Side-chain changes in a nanobody designed against an Oscillospiraceae DUF603 protein

The target was a DUF603 domain-containing protein from Oscillospiraceae.

Target sequence: MKKHAELTASQIRYLIAIKRLYERQGSVRGADIARELKVSKASVHRMMDFFEQVQYVKRDCGKHIVLTDDGMGKALEYEKYSMELNKRLFHSELCDNIEETAICYFLANLSEEKLACLFPKEAGI

Starting nanobody, numbered sequentially along the chain: EVQLVESGGGLVQAGESLRLSCAASGSLSDADAVGWYRQPPGKQREGVAAIVLVDLIVYAESVKGRFAISKANAKNTVYLQMNSLRPEDTAVYYCKVANRAGPYWGQGTQVTVSS

Structure prediction before any mutation:
Amino acid sequence: MKKHAELTASQIRYLIAIKRLYERQGSVRGADIARELKVSKASVHRMMDFFEQVQYVKRDCGKHIVLTDDGMGKALEYEKYSMELNKRLFHSELCDNIEETAICYFLANLSEEKLACLFPKEAGI
Amino acid sequence: EVQLVESGGGLVQAGESLRLSCAASGSLSDADAVGWYRQPPGKQREGVAAIVLVDLIVYAESVKGRFAISKANAKNTVYLQMNSLRPEDTAVYYCKVANRAGPYWGQGTQVTVSS
């Protein structure tokens, strides 16, 4: 079984942003991410190199950023946790940039075991 | 219901400091989060700083090292110390308090930074 590396708050934030940009506009370039997260293009480039190394993203011939199955799976998982924490902590439907940052710090400091306790799946047995 | 009243805004020159205050009508000790948000001219409202639960403090990247959020539970007040102000910090600044009854917003205070 393949273990996923623990992600930092920044890495979680980027991963969710890539997924959301793809859903909103169908394709994602580094400039879109930089604009969405209000970070430098150099920072985005370094983060995409990291995500390529851990096989969460690929780049196609047009330099579009595409989530892999593993990357999409992690993005969906963290997005679900982020939405639930936003309701519990900020009591709102909309996720602001610093609210998402706070939530991502919170998520990055939780183990998979603690995440399972906070967001349990129904017990079968 | 919590009512929030911001104060301390005004017109200042670049490089100067301001301290914003947000007086709450109820206890802040029960809040899950308190924070400061701003709306620059012609732009969407954006988060500036927040205190989450007991002591998790977050800042927008653009204000790290210049702004400091704090709260005084005995005074039911949230503060934003703004140092080394820049023209791009010009905005209406809003206080937010989030608890189980919902998020509450103040009316806003104008901060204008001239060069």
């Amino acid at each position: 079984m393949k273990k996923h590396a623990e992600l930092t708050a920044s890495q979680i934030r980027y991963l969710i942003a890539i997924k959301r940009l793809y859903e909103r506009q169908g394709s994602v370039r580094g400039a879109d991410i930089a604009r969405e997260l209000k970070v430098s293009k150099a920072s985005v480039h370094r983060m995409m190199d990291f995500f390529e190394q851990v096989q969460y993203v690929k780049r196609d011939c047009g330099k579009h950023i595409v989530l892999t199955d593993d990357g999409m799976g992690k993005a969906l998982e963290y997005e679900k946790y982020s939405m639930e924490l936003n309701k519990r902590l900020f009591h709102s439907e909309l996720c602001d940039n610093i609210e998402e940052t706070a939530i991502c710090y919170f998520l990055a400091n939780l183990s998979e075991e603690k995440l399972a306790c906070l967001f349990p799946k129904e017990a079968g047995i | 219901e919590v009512q929030l009243v911001e104060s301390g805004g005004g017109l200042v020159q670049a490089g100067e400091s301001l301290r914003l205050s947000c007086a709450a009508s109820g206890s802040l000790s029960d809040a899950d989060a308190v924070g400061w948000y701003r709306q620059p001219p012609g732009k969407q409202r954006e988060g500036v700083a927040a205190i989450v639960l007991v002591d998790l403090i977050v800042y927008a990247e653009s204000v790290k090292g210049r702004f400091a959020i704090s709260k005084a539970n005995a005074k039911n007040t949230v503060y934003l110390q703004m140092n080394s102000l820049r023209p791009e910090d010009t905005a209406v600044y809003y206080c937010k308090v989030a608890n189980r009854a919902g998020p509450y917003w103040g009316q806003g205070t104008q901060v204008t930074v001239s060069s």

All structures and outcomes described here were computed, and none was checked by experiment.

The first candidate changed the binder's leucine 56 to valine in CDR2, a mutation predicted to be harmless. Leucine had rested against the target's Ala102, whereas valine met Tyr105. One hydrophobic contact apparently stood in for another, and the starting design remained the running best.

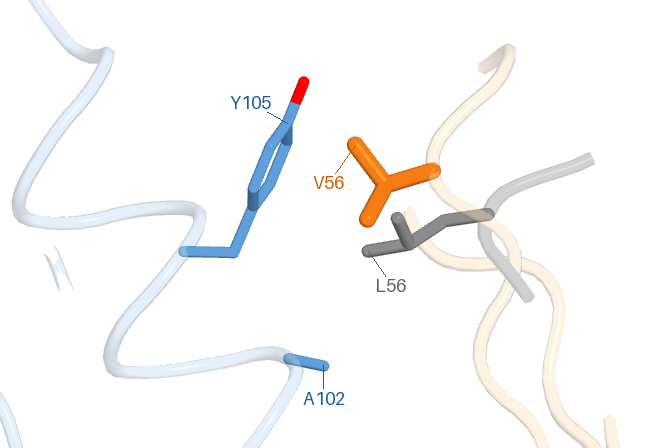
Leucine 56 to valine near Ala102 and Tyr105, with the old side chain in gray, the new one in orange and target residues in blue. Dashes in these pictures mark polar contacts in a single prediction; the description keeps to bonds found in a majority of the models.

Mutating valine 58 to aspartate, also in CDR2, was predicted to be very harmful. Valine had sat against the target's Ile98, Thr101, Ala102 and Tyr105, and without it no reliable binding arrangement emerged. A carboxylate on this largely nonpolar patch would probably give up water without gaining a charged partner.

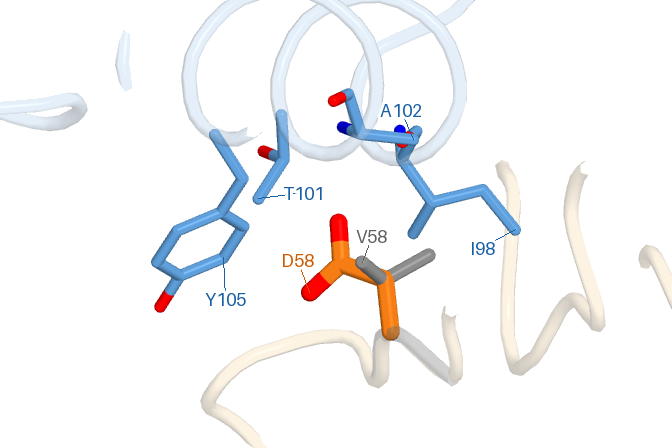
Valine 58 to aspartate, overlaid on the earlier pose, with target Ile98, Thr101, Ala102 and Tyr105.

Three CDR3 mutations, alanine 98 to tyrosine, asparagine 99 to threonine and arginine 100 to histidine, were together predicted to be very harmful. Ala98 had touched the target's Phe90, the backbone of Asn99 had hydrogen-bonded to His91, and Arg100 had grazed that histidine. The candidate could not be placed with confidence. Crowding by the tyrosine was one plausible cause, though it was not tested alone.

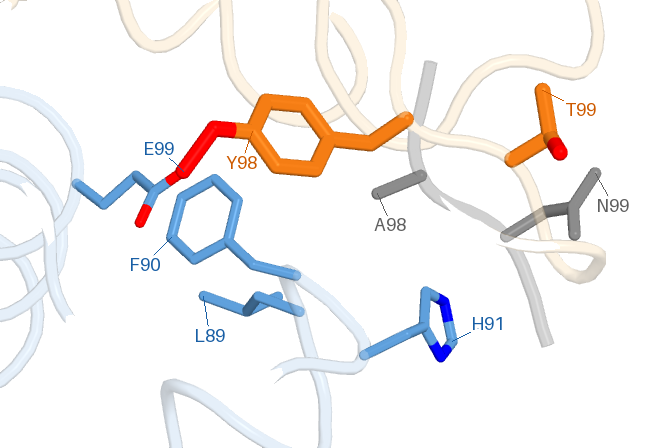
Alanine 98 to tyrosine and asparagine 99 to threonine, with target Leu89, Phe90, His91 and Glu99.

The next candidate combined tyrosine 59 to aspartate, lysine 96 to arginine and proline 103 to glutamate, and was predicted to be highly harmful. In CDR2, Tyr59 had only brushed the target's Ile98, while in CDR3 Lys96 had formed a salt bridge with Glu99 and Pro103 had leaned on His91. No dependable complex resulted. Arginine kept the charge but changed its geometry, and the added acids may have suited the target's nearby Asp96 and Glu99 poorly.

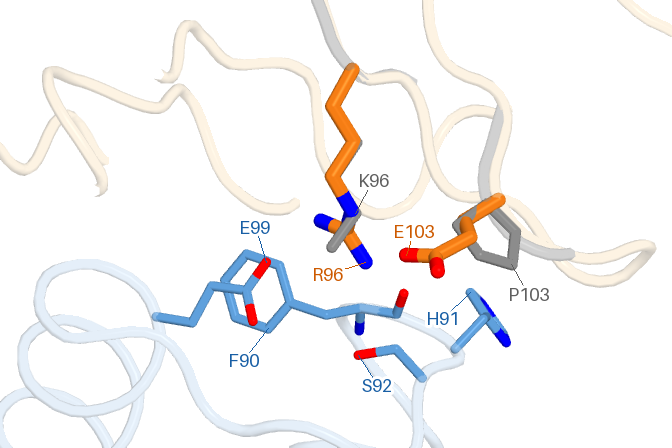
Lysine 96 to arginine and proline 103 to glutamate, overlaid on the earlier pose, with target Phe90, His91, Ser92 and Glu99.

Changing alanine 31 to serine, aspartate 55 to serine and alanine 98 to glycine was predicted to be very harmful and left the binder's placement uncertain. Only Ala98 had made a steady contact, with the target's Phe90. Losing its methyl group and loosening CDR3 might have been responsible, although the serines in CDR1 and CDR2 could also have altered their loops.

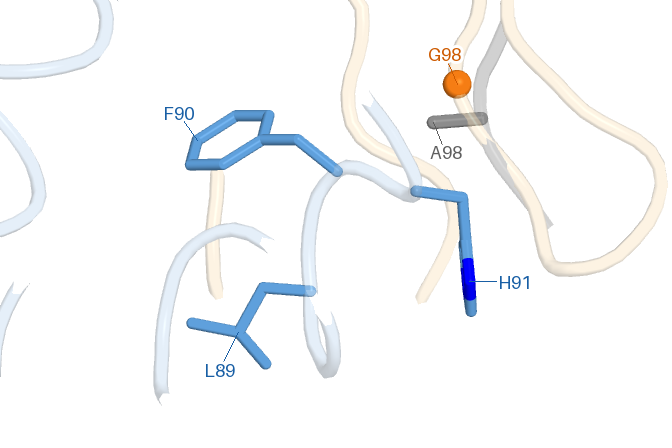
Alanine 98 to glycine, with target Leu89, Phe90 and His91.

Valine 54 to phenylalanine, in CDR2, was predicted to be helpful. Valine had had no consistent partner, but the ring reached the target's Phe106, Lys114 and Cys117, probably covering nonpolar surface beyond the shorter side chain's range. The binder's Val52 also gained Phe106, while Val58 lost Tyr105. Binder Asp32 formed a salt bridge with the target's Arg88, which now lay close to the like-charged Arg100 of the binder. This candidate became the running best.

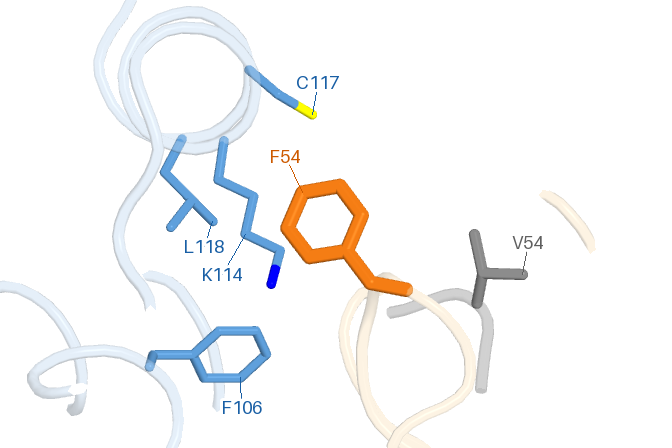
Valine 54 to phenylalanine, with the old binder overlaid on the new pose, beside target Phe106, Lys114, Cys117 and Leu118.

Aspartate 32 to glutamate, leucine 56 to isoleucine and asparagine 99 to alanine were jointly predicted to be very harmful. Asp32, in CDR1, had engaged the target's Arg88 and Leu89, Leu56 had covered Ala102, Tyr105 and Phe106, and Asn99 had bonded to His91 through its backbone. No credible pose remained, a loss that the earlier contacts did not readily explain for such modest changes.

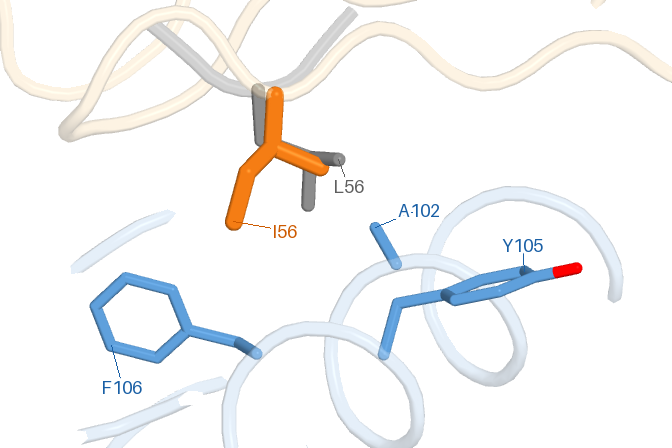
Leucine 56 to isoleucine, with target Ala102, Tyr105 and Phe106.

A candidate carrying alanine 50 to valine, arginine 100 to serine and glycine 102 to arginine was predicted to be helpful. In CDR2, Val50 turned a marginal contact with the target's Ile98 into proper packing. Ser100 removed the positive charge beside the target's Arg88, and both it and Arg102 only skimmed His91. The binder's Lys96 gained a hydrogen bond to Ser92. Better filling and less repulsion may both have contributed, and all three mutations entered the running best.

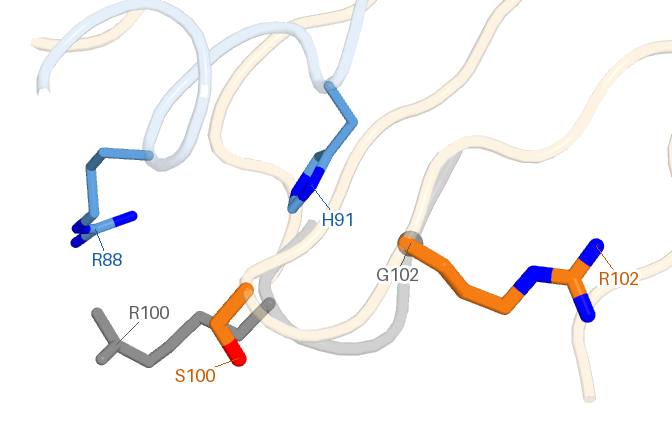
Arginine 100 to serine and glycine 102 to arginine, with target Arg88 and His91.

The combination of alanine 33 to methionine, leucine 56 to tyrosine and asparagine 99 to glutamine was predicted to be harmless. Met33 in CDR1 retained the target's Phe90, and Tyr56 retained Ala102, Tyr105 and Phe106. Gln99 lost the backbone bond to His91, perhaps offset by new CDR2 contacts with the target's Ala102, Leu110 and Leu118. The running best was unchanged.

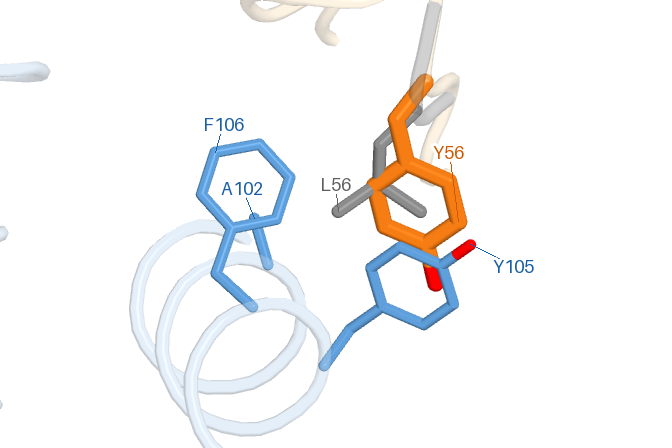
Leucine 56 to tyrosine, with target Ala102, Tyr105 and Phe106.

Valine 58 to tryptophan was predicted to be harmful. The indole kept the target's Ile98 and Ala102 and exchanged Thr101 for Tyr105 and Phe106. Elsewhere, however, contacts shifted, with the binder's Val50 losing Ile98 and Ala33 moving from Phe90 to Leu89. The bulky ring seemed to displace the binder, which, with the aspartate result, suggested that this site preferred a compact, nonpolar residue.

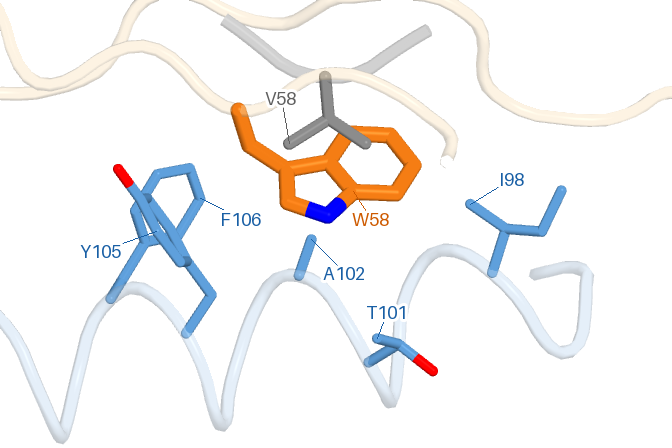
Valine 58 to tryptophan, with target Ile98, Thr101, Ala102, Tyr105 and Phe106.

The prediction for alanine 98 to glutamine was that it would be harmful. Glutamine reached the target's Leu89 as well as Phe90, and other binder residues gained contacts with Arg88 and Leu89. Yet the binder's Ala33 lost Phe90, Leu56 lost Ala102, and Lys96 lost its bond to Ser92. A longer, polar side chain probably fitted this hydrophobic spot only at its neighbors' expense.

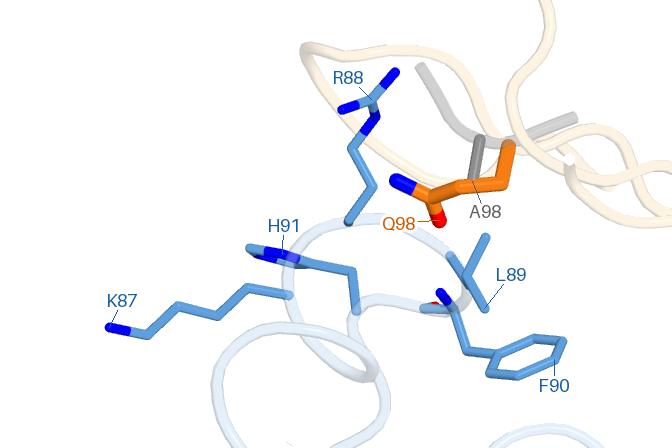
Alanine 98 to glutamine, with the target stretch from Lys87 to His91.

Together, valine 58 to glutamine, tyrosine 59 to arginine and asparagine 99 to glycine were predicted to be harmful. Gln58 kept the target's Ala102 but gave up Ile98 and Thr101, while Arg59 stayed as peripheral as tyrosine had been. Gly99 no longer bonded to His91, and the binder's Phe54 lost Lys114. Poorer packing at position 58 was a plausible contributor, though not an isolated one.

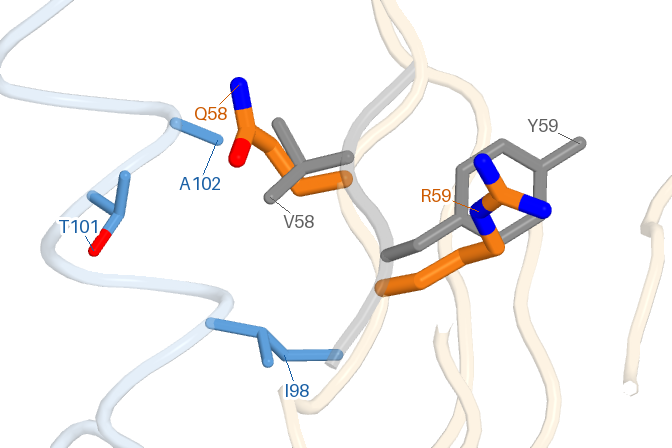
Valine 58 to glutamine and tyrosine 59 to arginine, with target Ile98, Thr101 and Ala102.

Another candidate joined valine 52 to proline, valine 58 to asparagine and alanine 101 to glycine, and was predicted to be severely harmful. Val52 had spanned the target's Phe90 and Phe106, Val58 had covered the Ile98 patch, and Ala101 had hardly met His91. No trustworthy arrangement was found. Proline may have distorted CDR2, and asparagine again put a polar group at position 58.

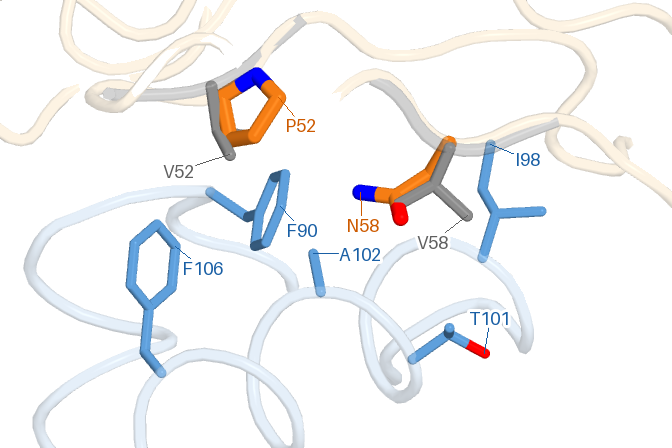
Valine 58 to asparagine and valine 52 to proline, overlaid on the earlier pose, with target Phe90, Ile98, Thr101, Ala102 and Phe106.

Phenylalanine 54 to asparagine, alanine 98 to proline and proline 103 to valine were predicted to be very harmful as a set. Pro98 kept the target's Phe90 and added Leu89, Val103 kept His91, and the binder's Val52 and Leu53 traded partners between Phe106 and Leu89. Asn54, however, held none of the ring's contacts with Phe106, Lys114, Cys117 and Leu118. This was the most evident loss, although the proline changes could also have reshaped CDR3.

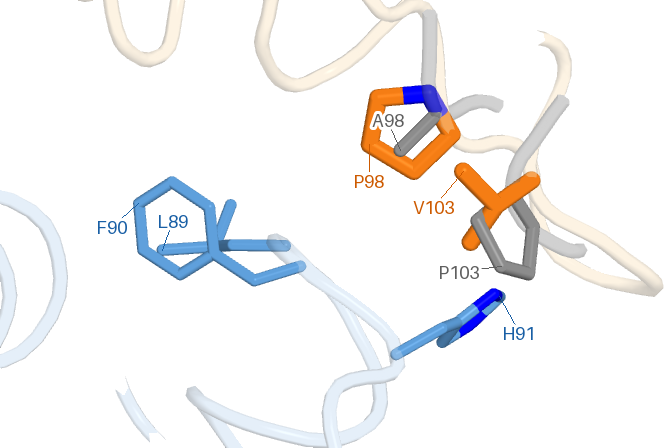
Alanine 98 to proline and proline 103 to valine, with target Leu89, Phe90 and His91.

Mutating aspartate 32 to asparagine, leucine 53 to isoleucine and proline 103 to histidine was predicted to be helpful. Asn32 replaced the salt bridge to the target's Arg88 with packing and a hydrogen bond to its backbone, while keeping Leu89. Ile53 extended from Leu89 to Phe106 and Leu118. His103 stayed against His91 and hydrogen-bonded to its backbone, which proline could not do. The binder's Phe54 also gained Leu110, and the Ser100 backbone bonded to His91. The mutations, whose separate effects were unknown, all passed into the running best.

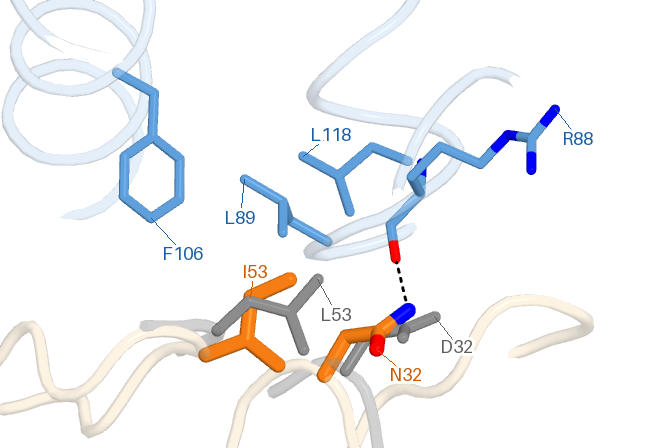
Leucine 53 to isoleucine and aspartate 32 to asparagine, with target Arg88, Leu89, Phe106 and Leu118.

Alanine 101 to leucine, in CDR3, was predicted to be harmless. Both residues made only glancing contact with the target's His91, so the extra bulk presumably found little to bury. The running best kept alanine.

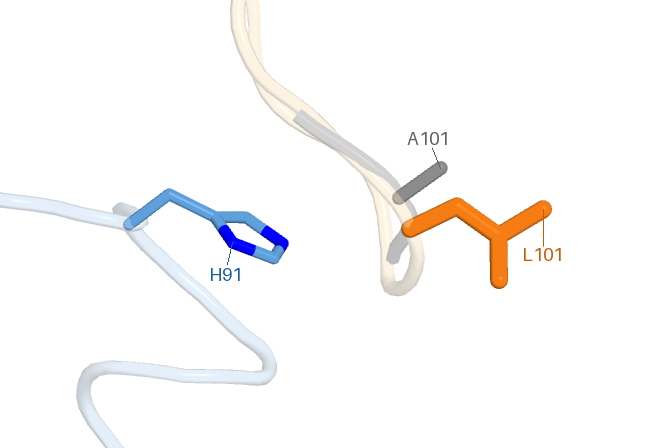
Alanine 101 to leucine, with target His91.

A candidate with phenylalanine 54 to leucine, alanine 101 to proline and arginine 102 to lysine was predicted to be harmful. Leu54 kept the target's Leu118 but lost Phe106, Leu110 and Lys114, although the binder's Ile53 gained Phe119. Pro101 formed a backbone bond to His91, while those from binder positions 99, 100 and 102 disappeared, as did the bond from Asn32 to Arg88. Both the smaller side chain at 54 and a rearranged CDR3 could have contributed.

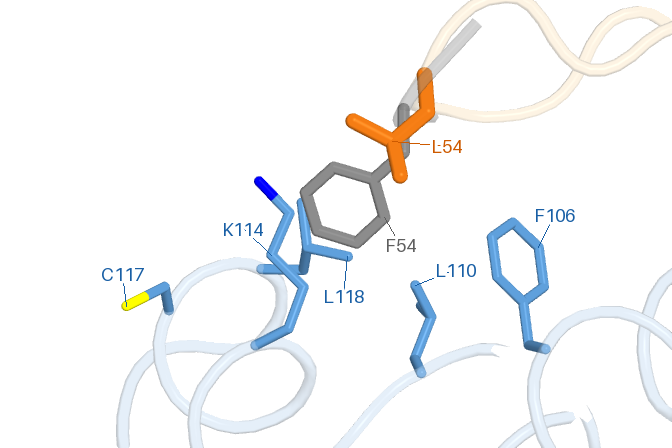
Phenylalanine 54 to leucine, with target Phe106, Leu110, Lys114, Cys117 and Leu118.

The best design overall therefore carried Asn32, Val50, Ile53, Phe54, Ser100, Arg102 and His103. It was predicted to be much better than the start, with a moderately confident interface.

Final nanobody: EVQLVESGGGLVQAGESLRLSCAASGSLSDANAVGWYRQPPGKQREGVAVIVIFDLIVYAESVKGRFAISKANAKNTVYLQMNSLRPEDTAVYYCKVANSARHYWGQGTQVTVSS

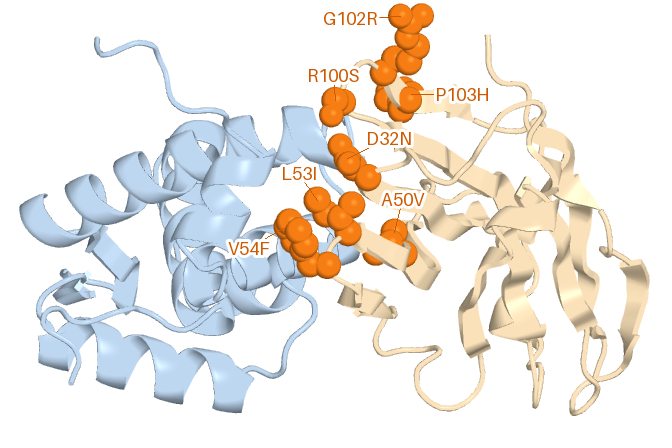
The final complex, with the target in pale blue, the binder in pale orange and the side chains that differ from the start as orange spheres.

The predictions favored a hydrophobic CDR2 spread across the target's helices. Phenylalanine at binder position 54, the only mutation shown to help on its own, covered Phe106, Leu110, Lys114 and Leu118. Compact branched residues at 50 and 58 suited the patch around Ile98, and Val52 and Ile53 linked Leu89 to Phe106. Alanine at 98 suited Phe90, whereas positions 33, 56 and 101 accepted some variation.

Polar contacts completed the modelled interface. Binder Lys96 and framework Tyr37 engaged the target's Glu99, the Gly47 backbone met Asp96, and Asn32 bonded to the Arg88 backbone. The CDR3 backbone and His103 formed hydrogen bonds around His91. The predictions argued against charge or bulk at 58, replacing alanine at 98 and giving up the ring at 54, and, less certainly, against a positive charge at 100 beside the target's Arg88.